Mutants of a minibinder against endoribonuclease YbeY

The binder covers a patch of Bacillota endoribonuclease YbeY where several strands lie between a helix and a loop. Acidic, aromatic and aliphatic side chains share this surface. All structures and binding changes here are computational predictions, not measurements.

Target sequence: MEILIDNQNNLIKLDEKFEEQIQNAIKTSLEHLGYGLNYEISISIVNEEEIRKLNKEYRNNDSVTDVLSFPLFEREDIPEEGMLGDIVICVERVKEQAKDFNHSEERELIYLTVHSLLHLLGYDHIEEDDKLEMRTKEKEIMKKLGIFKNEKL

Starting 64-residue binder, the first parent sequence: QYIRPIFLGAALYALFKRHPEMRERYMELTAAGSSSLDAAESVFREAGESLDDALRAVRARARQ

A model of the two together, with the target as the first chain:
């Protein structure tokens, strides 16, 4: 498992313990969903301006979002190993959402990482049945991590 | 030591939107044992595009 984290301009505090928590979140998610671990993923921490430009350029949506995922495969085509794609996370939205949900910024970033990984694995939340499935998987994974509603890291 | 570019996934995502046939080609190359970077270089070259230029463009947008 190879997880590349690009913390542009040190937008978040990213110590060794927190890096291990991010890697464990991805490992737990892959195992929970029945995948192996021989995958490559990148995570970039960016500001609102940067994620808005990426969202406009690559998704035709001129707005800030909390995350962007760049999946390479449909769920039925996920290979046994290799690169799954890239995840981009907006630091301001992490801070805002952590405050709104009354938990740590670290917990919020872990949640967004799990959420985005599901997108890389071909989950979506456009249709109601797909939305329910994805939310169910998110809850199960967060519970395995010892992270649930109102729990703090 | 081999260092994988940070935005390789985004570059491939954009290439596959421009050249949908390159997604299957990429999958063939990785299934045959190519690394993600080697497969990416191959599909960009086969599409007549530059991986270096694509990565540079993604990084420029992400930094601005």
């Amino acid at each position: 498992m190879e997880i590349l984290i690009d913390n542009q301009n040190n937008l978040i505090k990213l110590d060794e313990k927190f890096e291990e928590q991010i890697q464990n979140a991805i490992k737990t998610s892959l195992e929970h969903l029945g995948y192996g671990l021989n995958y490559e993923i990148s995570i970039s921490i960016v500001n609102e301006e940067e994620i808005r430009k990426l969202n406009k350029e690559y998704r035709n949506n001129d707005s800030v979002t909390d995350v962007l995922s760049f999946p390479l495969f449909e769920r039925e085509d996920i290979p046994e190993e290799g690169m799954l794609g890239d995840i981009v996370i907006c630091v301001e939205r992490v801070k805002e959402q952590a405050k709104d949900f009354n938990h740590s910024e670290e917990r919020e970033l872990i949640y967004l990482t799990v959420h985005s990984l599901l997108h890389l694995l071909g989950y979506d939340h456009i249709e109601e049945d797909d939305k329910l499935e994805m939310r169910t998987k998110e809850k199960e994974i967060m519970k395995k991590l010892g992270i649930f509603k109102n729990e703090k890291l | 030591q081999y260092i994988r570019p940070i935005f390789l996934g985004a570059a491939l995502y954009a290439l596959f939107k421009r050249h949908p046939e390159m997604r299957e080609r990429y999958m063939e190359l990785t299934a045959a044992g190519s690394s993600s970077l080697d497969a990416a270089e191959s599909v960009f070259r086969e599409a007549g595009e530059s991986l270096d230029d694509a990565l540079r463009a993604v990084r420029a947008r992400a930094r601005q």

Each mutant is made from the parent sequence, the best design so far, and compared with it.

Tyr13→Phe removes a hydroxyl from binder helix 1, where the tyrosine hydrogen-bonds to target Arg59 and rests against Arg59, Phe70 and Pro71. The mutation is predicted to render the binder less sticky toward the target. Phenylalanine keeps the packing, so the missing hydrogen bond is the likely cost.

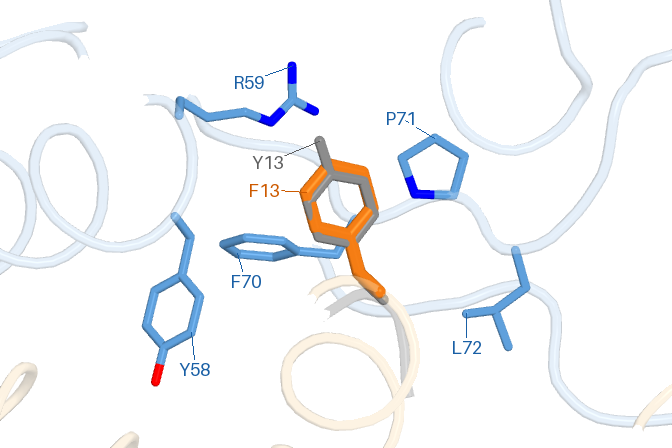
Tyr13→Phe, with the old side chain gray, the new one orange, and target residues including Arg59, Phe70 and Pro71 blue. The close-ups each come from a single predicted structure, whose polar contacts are dashed; the text counts only contacts that most of the models share.

Tyr26→Glu replaces a ring in binder helix 2 that lies against target Phe73. This variant is predicted to bind the target worse. Glutamate only grazes Phe73, and binder Ser36 loses contact with target Met83. A carboxylate is probably a poor partner for these nonpolar loop residues.

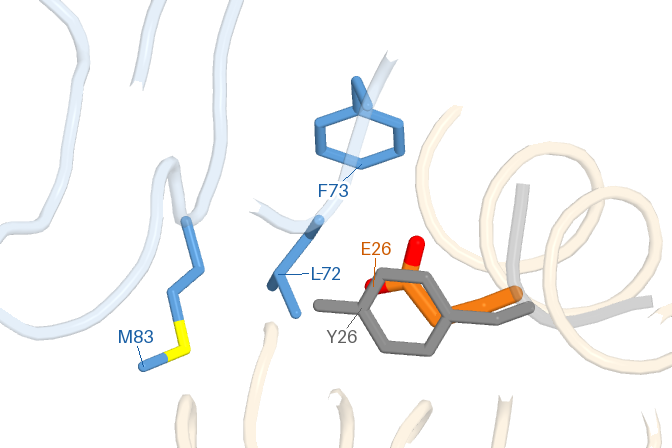
Tyr26→Glu beside target Leu72, Phe73 and Met83.

Phe7→Ile changes a helix 1 residue that sits on target Ser44. As a result, predicted affinity is lost. Isoleucine merely brushes target Asp86, while binder Arg4 loses its packing and Ser36 its hydrogen bond with target Glu40. The shorter, branched side chain may seat the helix less well than the flat ring.

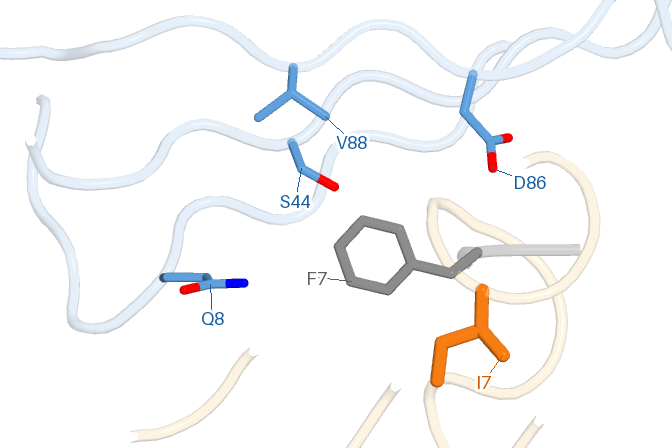
Phe7→Ile with target Gln8, Ser44, Asp86 and Val88.

Gly9→His adds a side chain where the backbone of helix 1 hydrogen-bonds to target Asp86. If this mutation is made, binding is expected to be far poorer. Histidine keeps that bond, adds one to the backbone of target Gly85 and reaches Glu40, Ile41 and Met83, but the binder docks differently. The original arrangement apparently has no room for the ring.

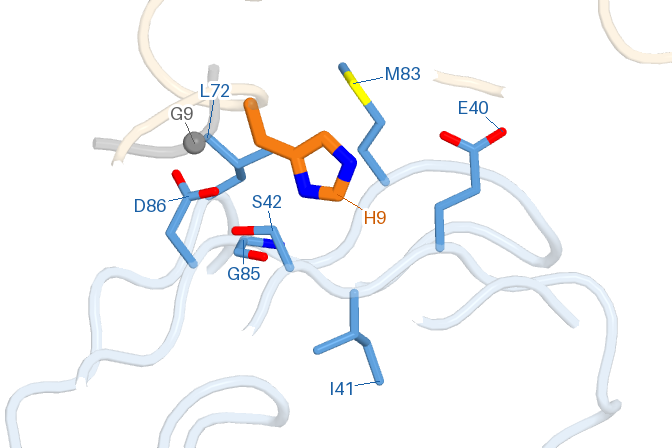
Gly9→His among target Glu40, Ile41, Met83, Gly85 and Asp86.

Met27→Phe alters a helix 2 residue that leans on target Phe73 and Asp77. For this mutant, the modelled association is strongly disfavored relative to the parent sequence. No reliable placement emerges, so the new contacts are unknown. A rigid ring may not fit where flexible methionine does.

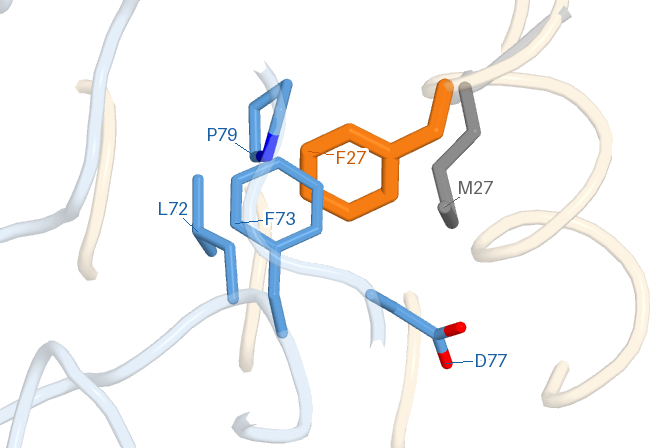
Met27→Phe laid onto the parent's pose, near target Leu72, Phe73 and Asp77.

Pro5→Arg changes a helix 1 residue that has no lasting contact with the target. Swapped into the parent sequence, it greatly boosts predicted binding. Arginine forms salt bridges with target Glu2 and Glu40 and lies against Leu4, which binder Tyr2 now also touches. Binder Arg4 gives up its contacts with Glu40, and Ile6 loses its backbone hydrogen bond to target Ser42. Pairing with the acidic strands probably outweighs these losses, and removing proline may also steady the helix. This mutant becomes the parent sequence.

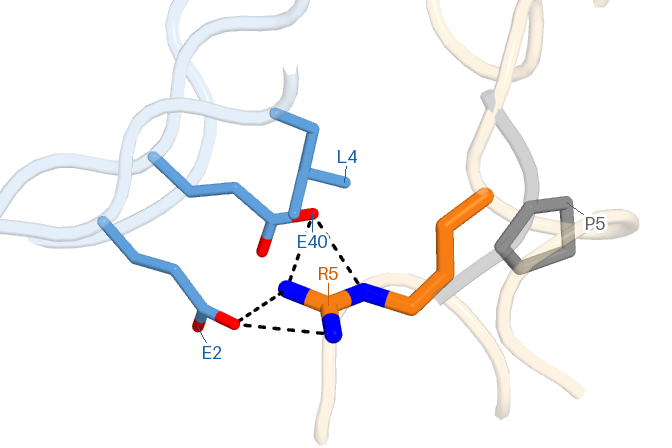
Pro5→Arg with target Glu2, Leu4 and Glu40.

Gly9→Val places a branched side chain at the backbone contact with target Asp86. It renders the binder far less sticky in the prediction. The complex cannot be modelled with confidence, but the result suggests that even a modest nonpolar group crowds this spot.

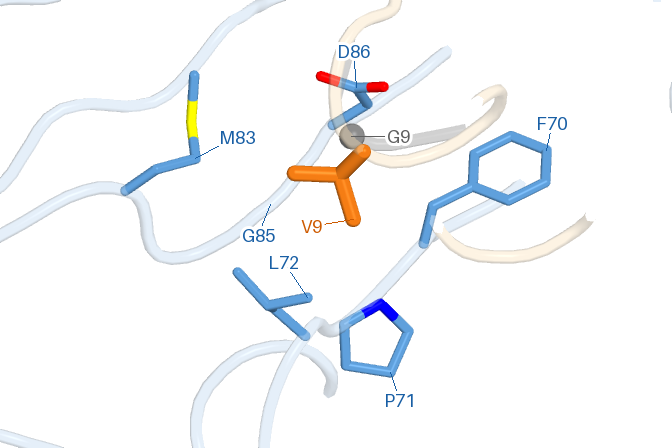
Gly9→Val near target Phe70, Leu72, Met83 and Asp86.

Tyr13→Phe returns, now with Arg5 in the binder, and the tyrosine again bonds to target Arg59 and touches Phe70 and Pro71. The variant is predicted to bind about as well as the parent sequence, which keeps its tyrosine. As before, the packing survives and the hydrogen bond goes. The local contacts do not explain why the hydroxyl matters less in this background.

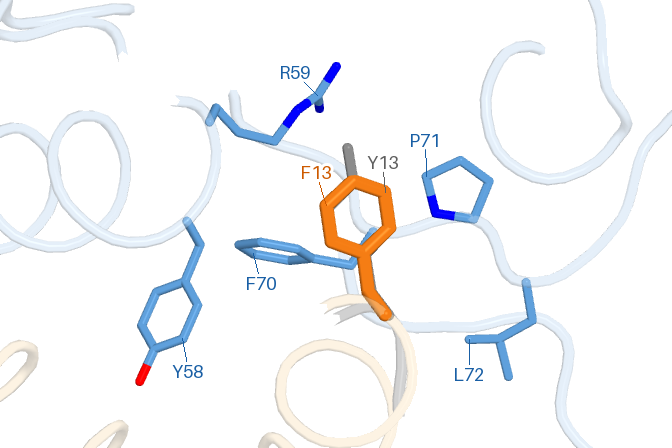
Tyr13→Phe beside target Tyr58, Arg59, Phe70 and Pro71.

Arg5→Asn puts a short, neutral amide in place of the residue bridging target Glu2 and Glu40. As a result, computed affinity falls. Asparagine makes no salt bridges and hardly reaches target Leu4, supporting the idea that arginine contributes charge and length beyond simply replacing proline.

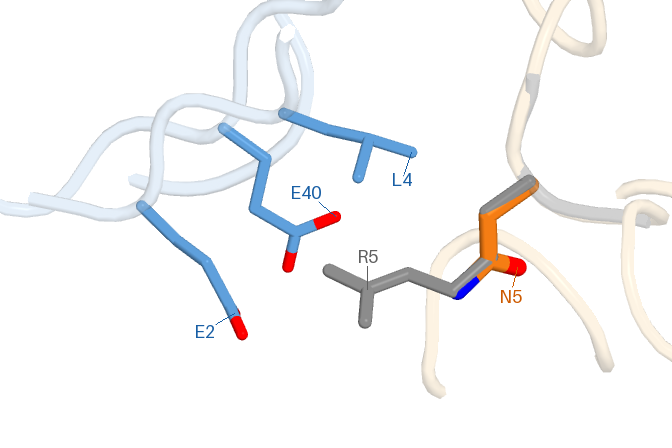
Arg5→Asn with target Glu2, Leu4 and Glu40.

Arg23→Asn shortens a helix 2 residue that hydrogen-bonds to the backbone of target Leu72, lies against Phe73 and forms a salt bridge with Asp77. With this mutation, binding is expected to be much poorer. The binder's position becomes uncertain. Asparagine lacks the charge and presumably cannot span these partners.

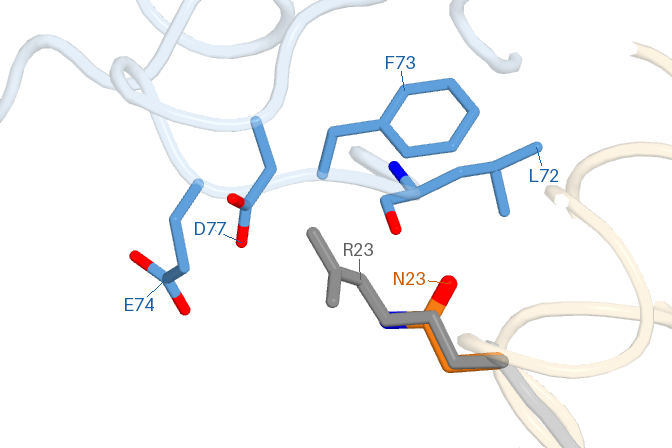
Arg23→Asn laid onto the parent's pose, with target Leu72, Phe73, Glu74 and Asp77.

Leu8→His changes a helix 1 residue that touches target Met83 and bonds through its backbone to Asp86. For the binder carrying it, predicted association is heavily disfavored. Histidine still meets Met83, but the backbone bond is gone. Binder Ser36 also leaves Met83, while Tyr26 gains contact with target Phe73. A polar ring probably suits the methionine less than leucine does, and may disturb the nearby backbone.

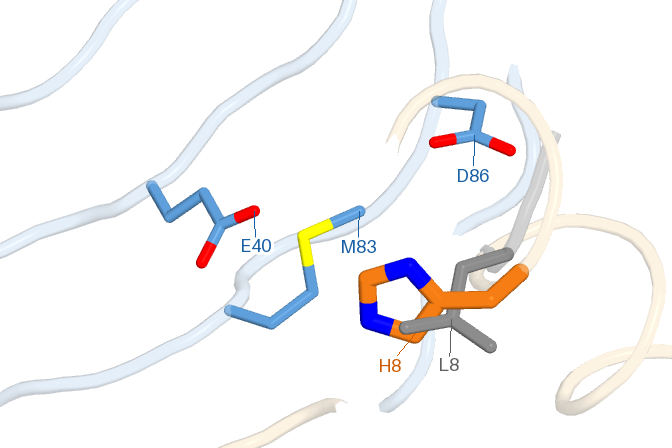
Leu8→His near target Glu40, Met83 and Asp86.

Tyr26→Glu is repeated in the current parent sequence, where the tyrosine only skims target Phe73 and Met83. Swapped in here, it impairs modelled binding. Glutamate also skims Phe73, so the contacts explain little. The tyrosine may support the binder's own fold, or negative charge may be unwelcome near an acidic target surface.

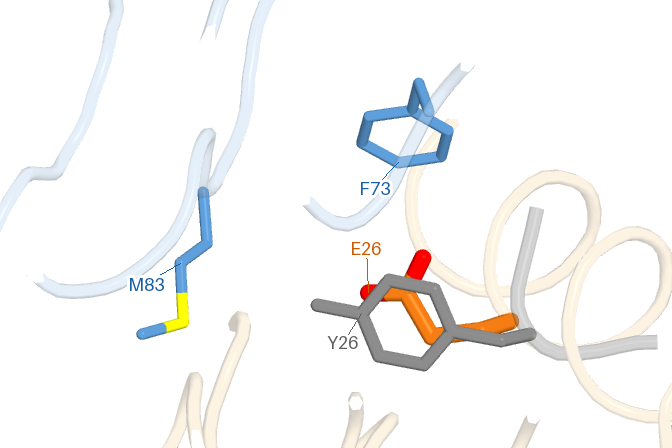
Tyr26→Glu with target Phe73 and Met83.

Arg61→Leu removes a charge from binder helix 4, where arginine lies along target Lys53, Leu54, Glu57 and Tyr58 and forms a salt bridge with Glu57. The mutation is predicted to make the binder stickier. Leucine touches the same residues without the salt bridge. Elsewhere, binder Met27 gains contact with target Asp77, and binder Ser36 loses its hydrogen bond to target Glu40. Nonpolar packing seems to count for more than charge pairing on this target helix. Leu61 is carried forward in the new parent sequence.

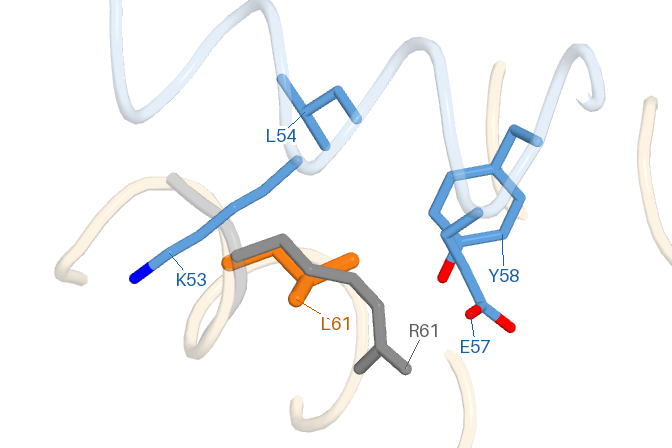
Arg61→Leu beside target Lys53, Leu54, Glu57 and Tyr58.

Val58→Asp introduces a charge where helix 4 rests on target Tyr58. As a result, the binder loses predicted affinity. Aspartate keeps the contact and hydrogen-bonds to the tyrosine, and binder Phe7, Ala10 and Ser36 gain contacts. However, binder Leu61 comes off target Tyr58, and binder Arg23 loses its salt bridge to target Asp77. Those losses, with the cost of partly burying a carboxylate, may exceed the gains.

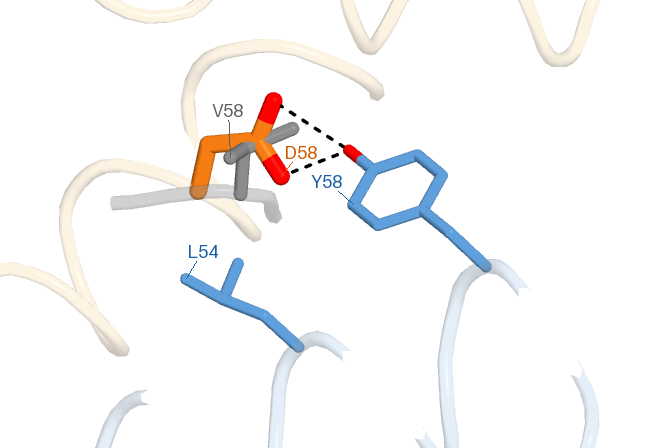
Val58→Asp with target Leu54 and Tyr58.

Gly9→Trp puts the largest side chain on the residue whose backbone bonds to target Asp86. If it is made, binding is predicted to be far poorer. Tryptophan retains the bond and spreads over target residues including Leu4, Glu40, Ser42 and Met83, with the binder in a different pose. As with histidine, the added contacts probably reflect a displaced helix.

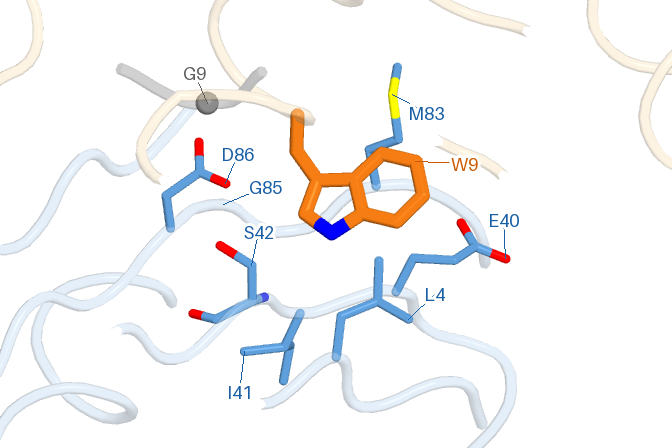
Gly9→Trp among target Leu4, Glu40, Ser42, Met83 and Asp86.

Phe7→Arg exchanges the ring on target Ser44 for a long, charged side chain. For this mutant, computed association is strongly disfavored relative to the parent sequence. There is no dependable structure from which to read contacts. Taken with the isoleucine mutant, this suggests that the site prefers an aromatic shape, despite the acidic target residues nearby.

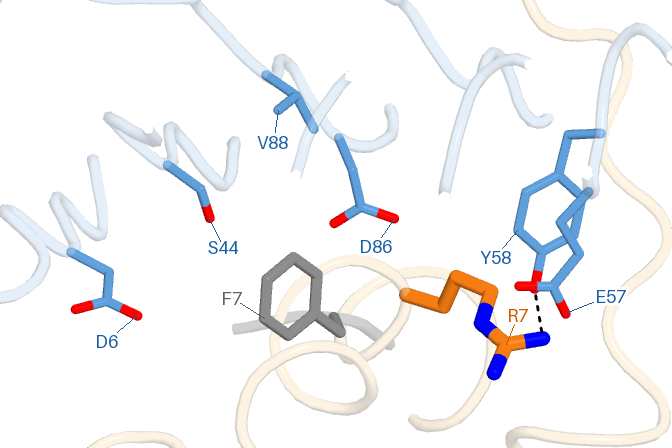
Phe7→Arg near target Asp6, Ser44, Tyr58 and Asp86.

The best design overall carries Pro5→Arg + Arg61→Leu. It is predicted to bind far better than the start, and its interface is modelled with confidence.

Final sequence: QYIRRIFLGAALYALFKRHPEMRERYMELTAAGSSSLDAAESVFREAGESLDDALRAVRALARQ

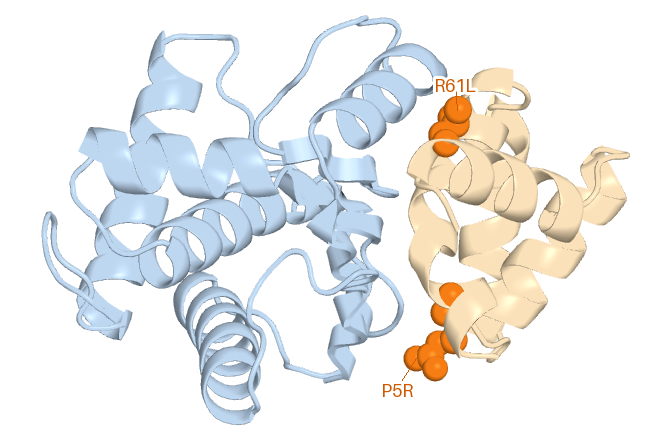
The whole final complex, with the target pale blue, the binder pale orange, and the side chains from Pro5→Arg + Arg61→Leu as orange spheres.

The predictions favor a binder whose first helix lies close against the target's strands. That means glycine at position 9, where histidine, valine and tryptophan all fare far worse, with phenylalanine at 7 over target Ser44 and leucine at 8 against target Met83. Position 5 does best with a long, positive side chain that reaches target Glu2 and Glu40. Tyrosine is the safer choice at 13, although the value of its hydroxyl depends on the background.

On the flanks, the predictions favor arginine at 23 for the target's Leu72 backbone and Asp77, tyrosine at 26, and flexible methionine at 27 beside target Phe73. The target helix bearing Leu54 and Tyr58 is best met by aliphatic residues, valine at binder position 58 and leucine at 61. The choices to avoid are bulk at 9, isoleucine or arginine at 7, histidine at 8, short neutral amides at 5 or 23, a phenyl ring at 27, and acidic side chains at 26 or 58.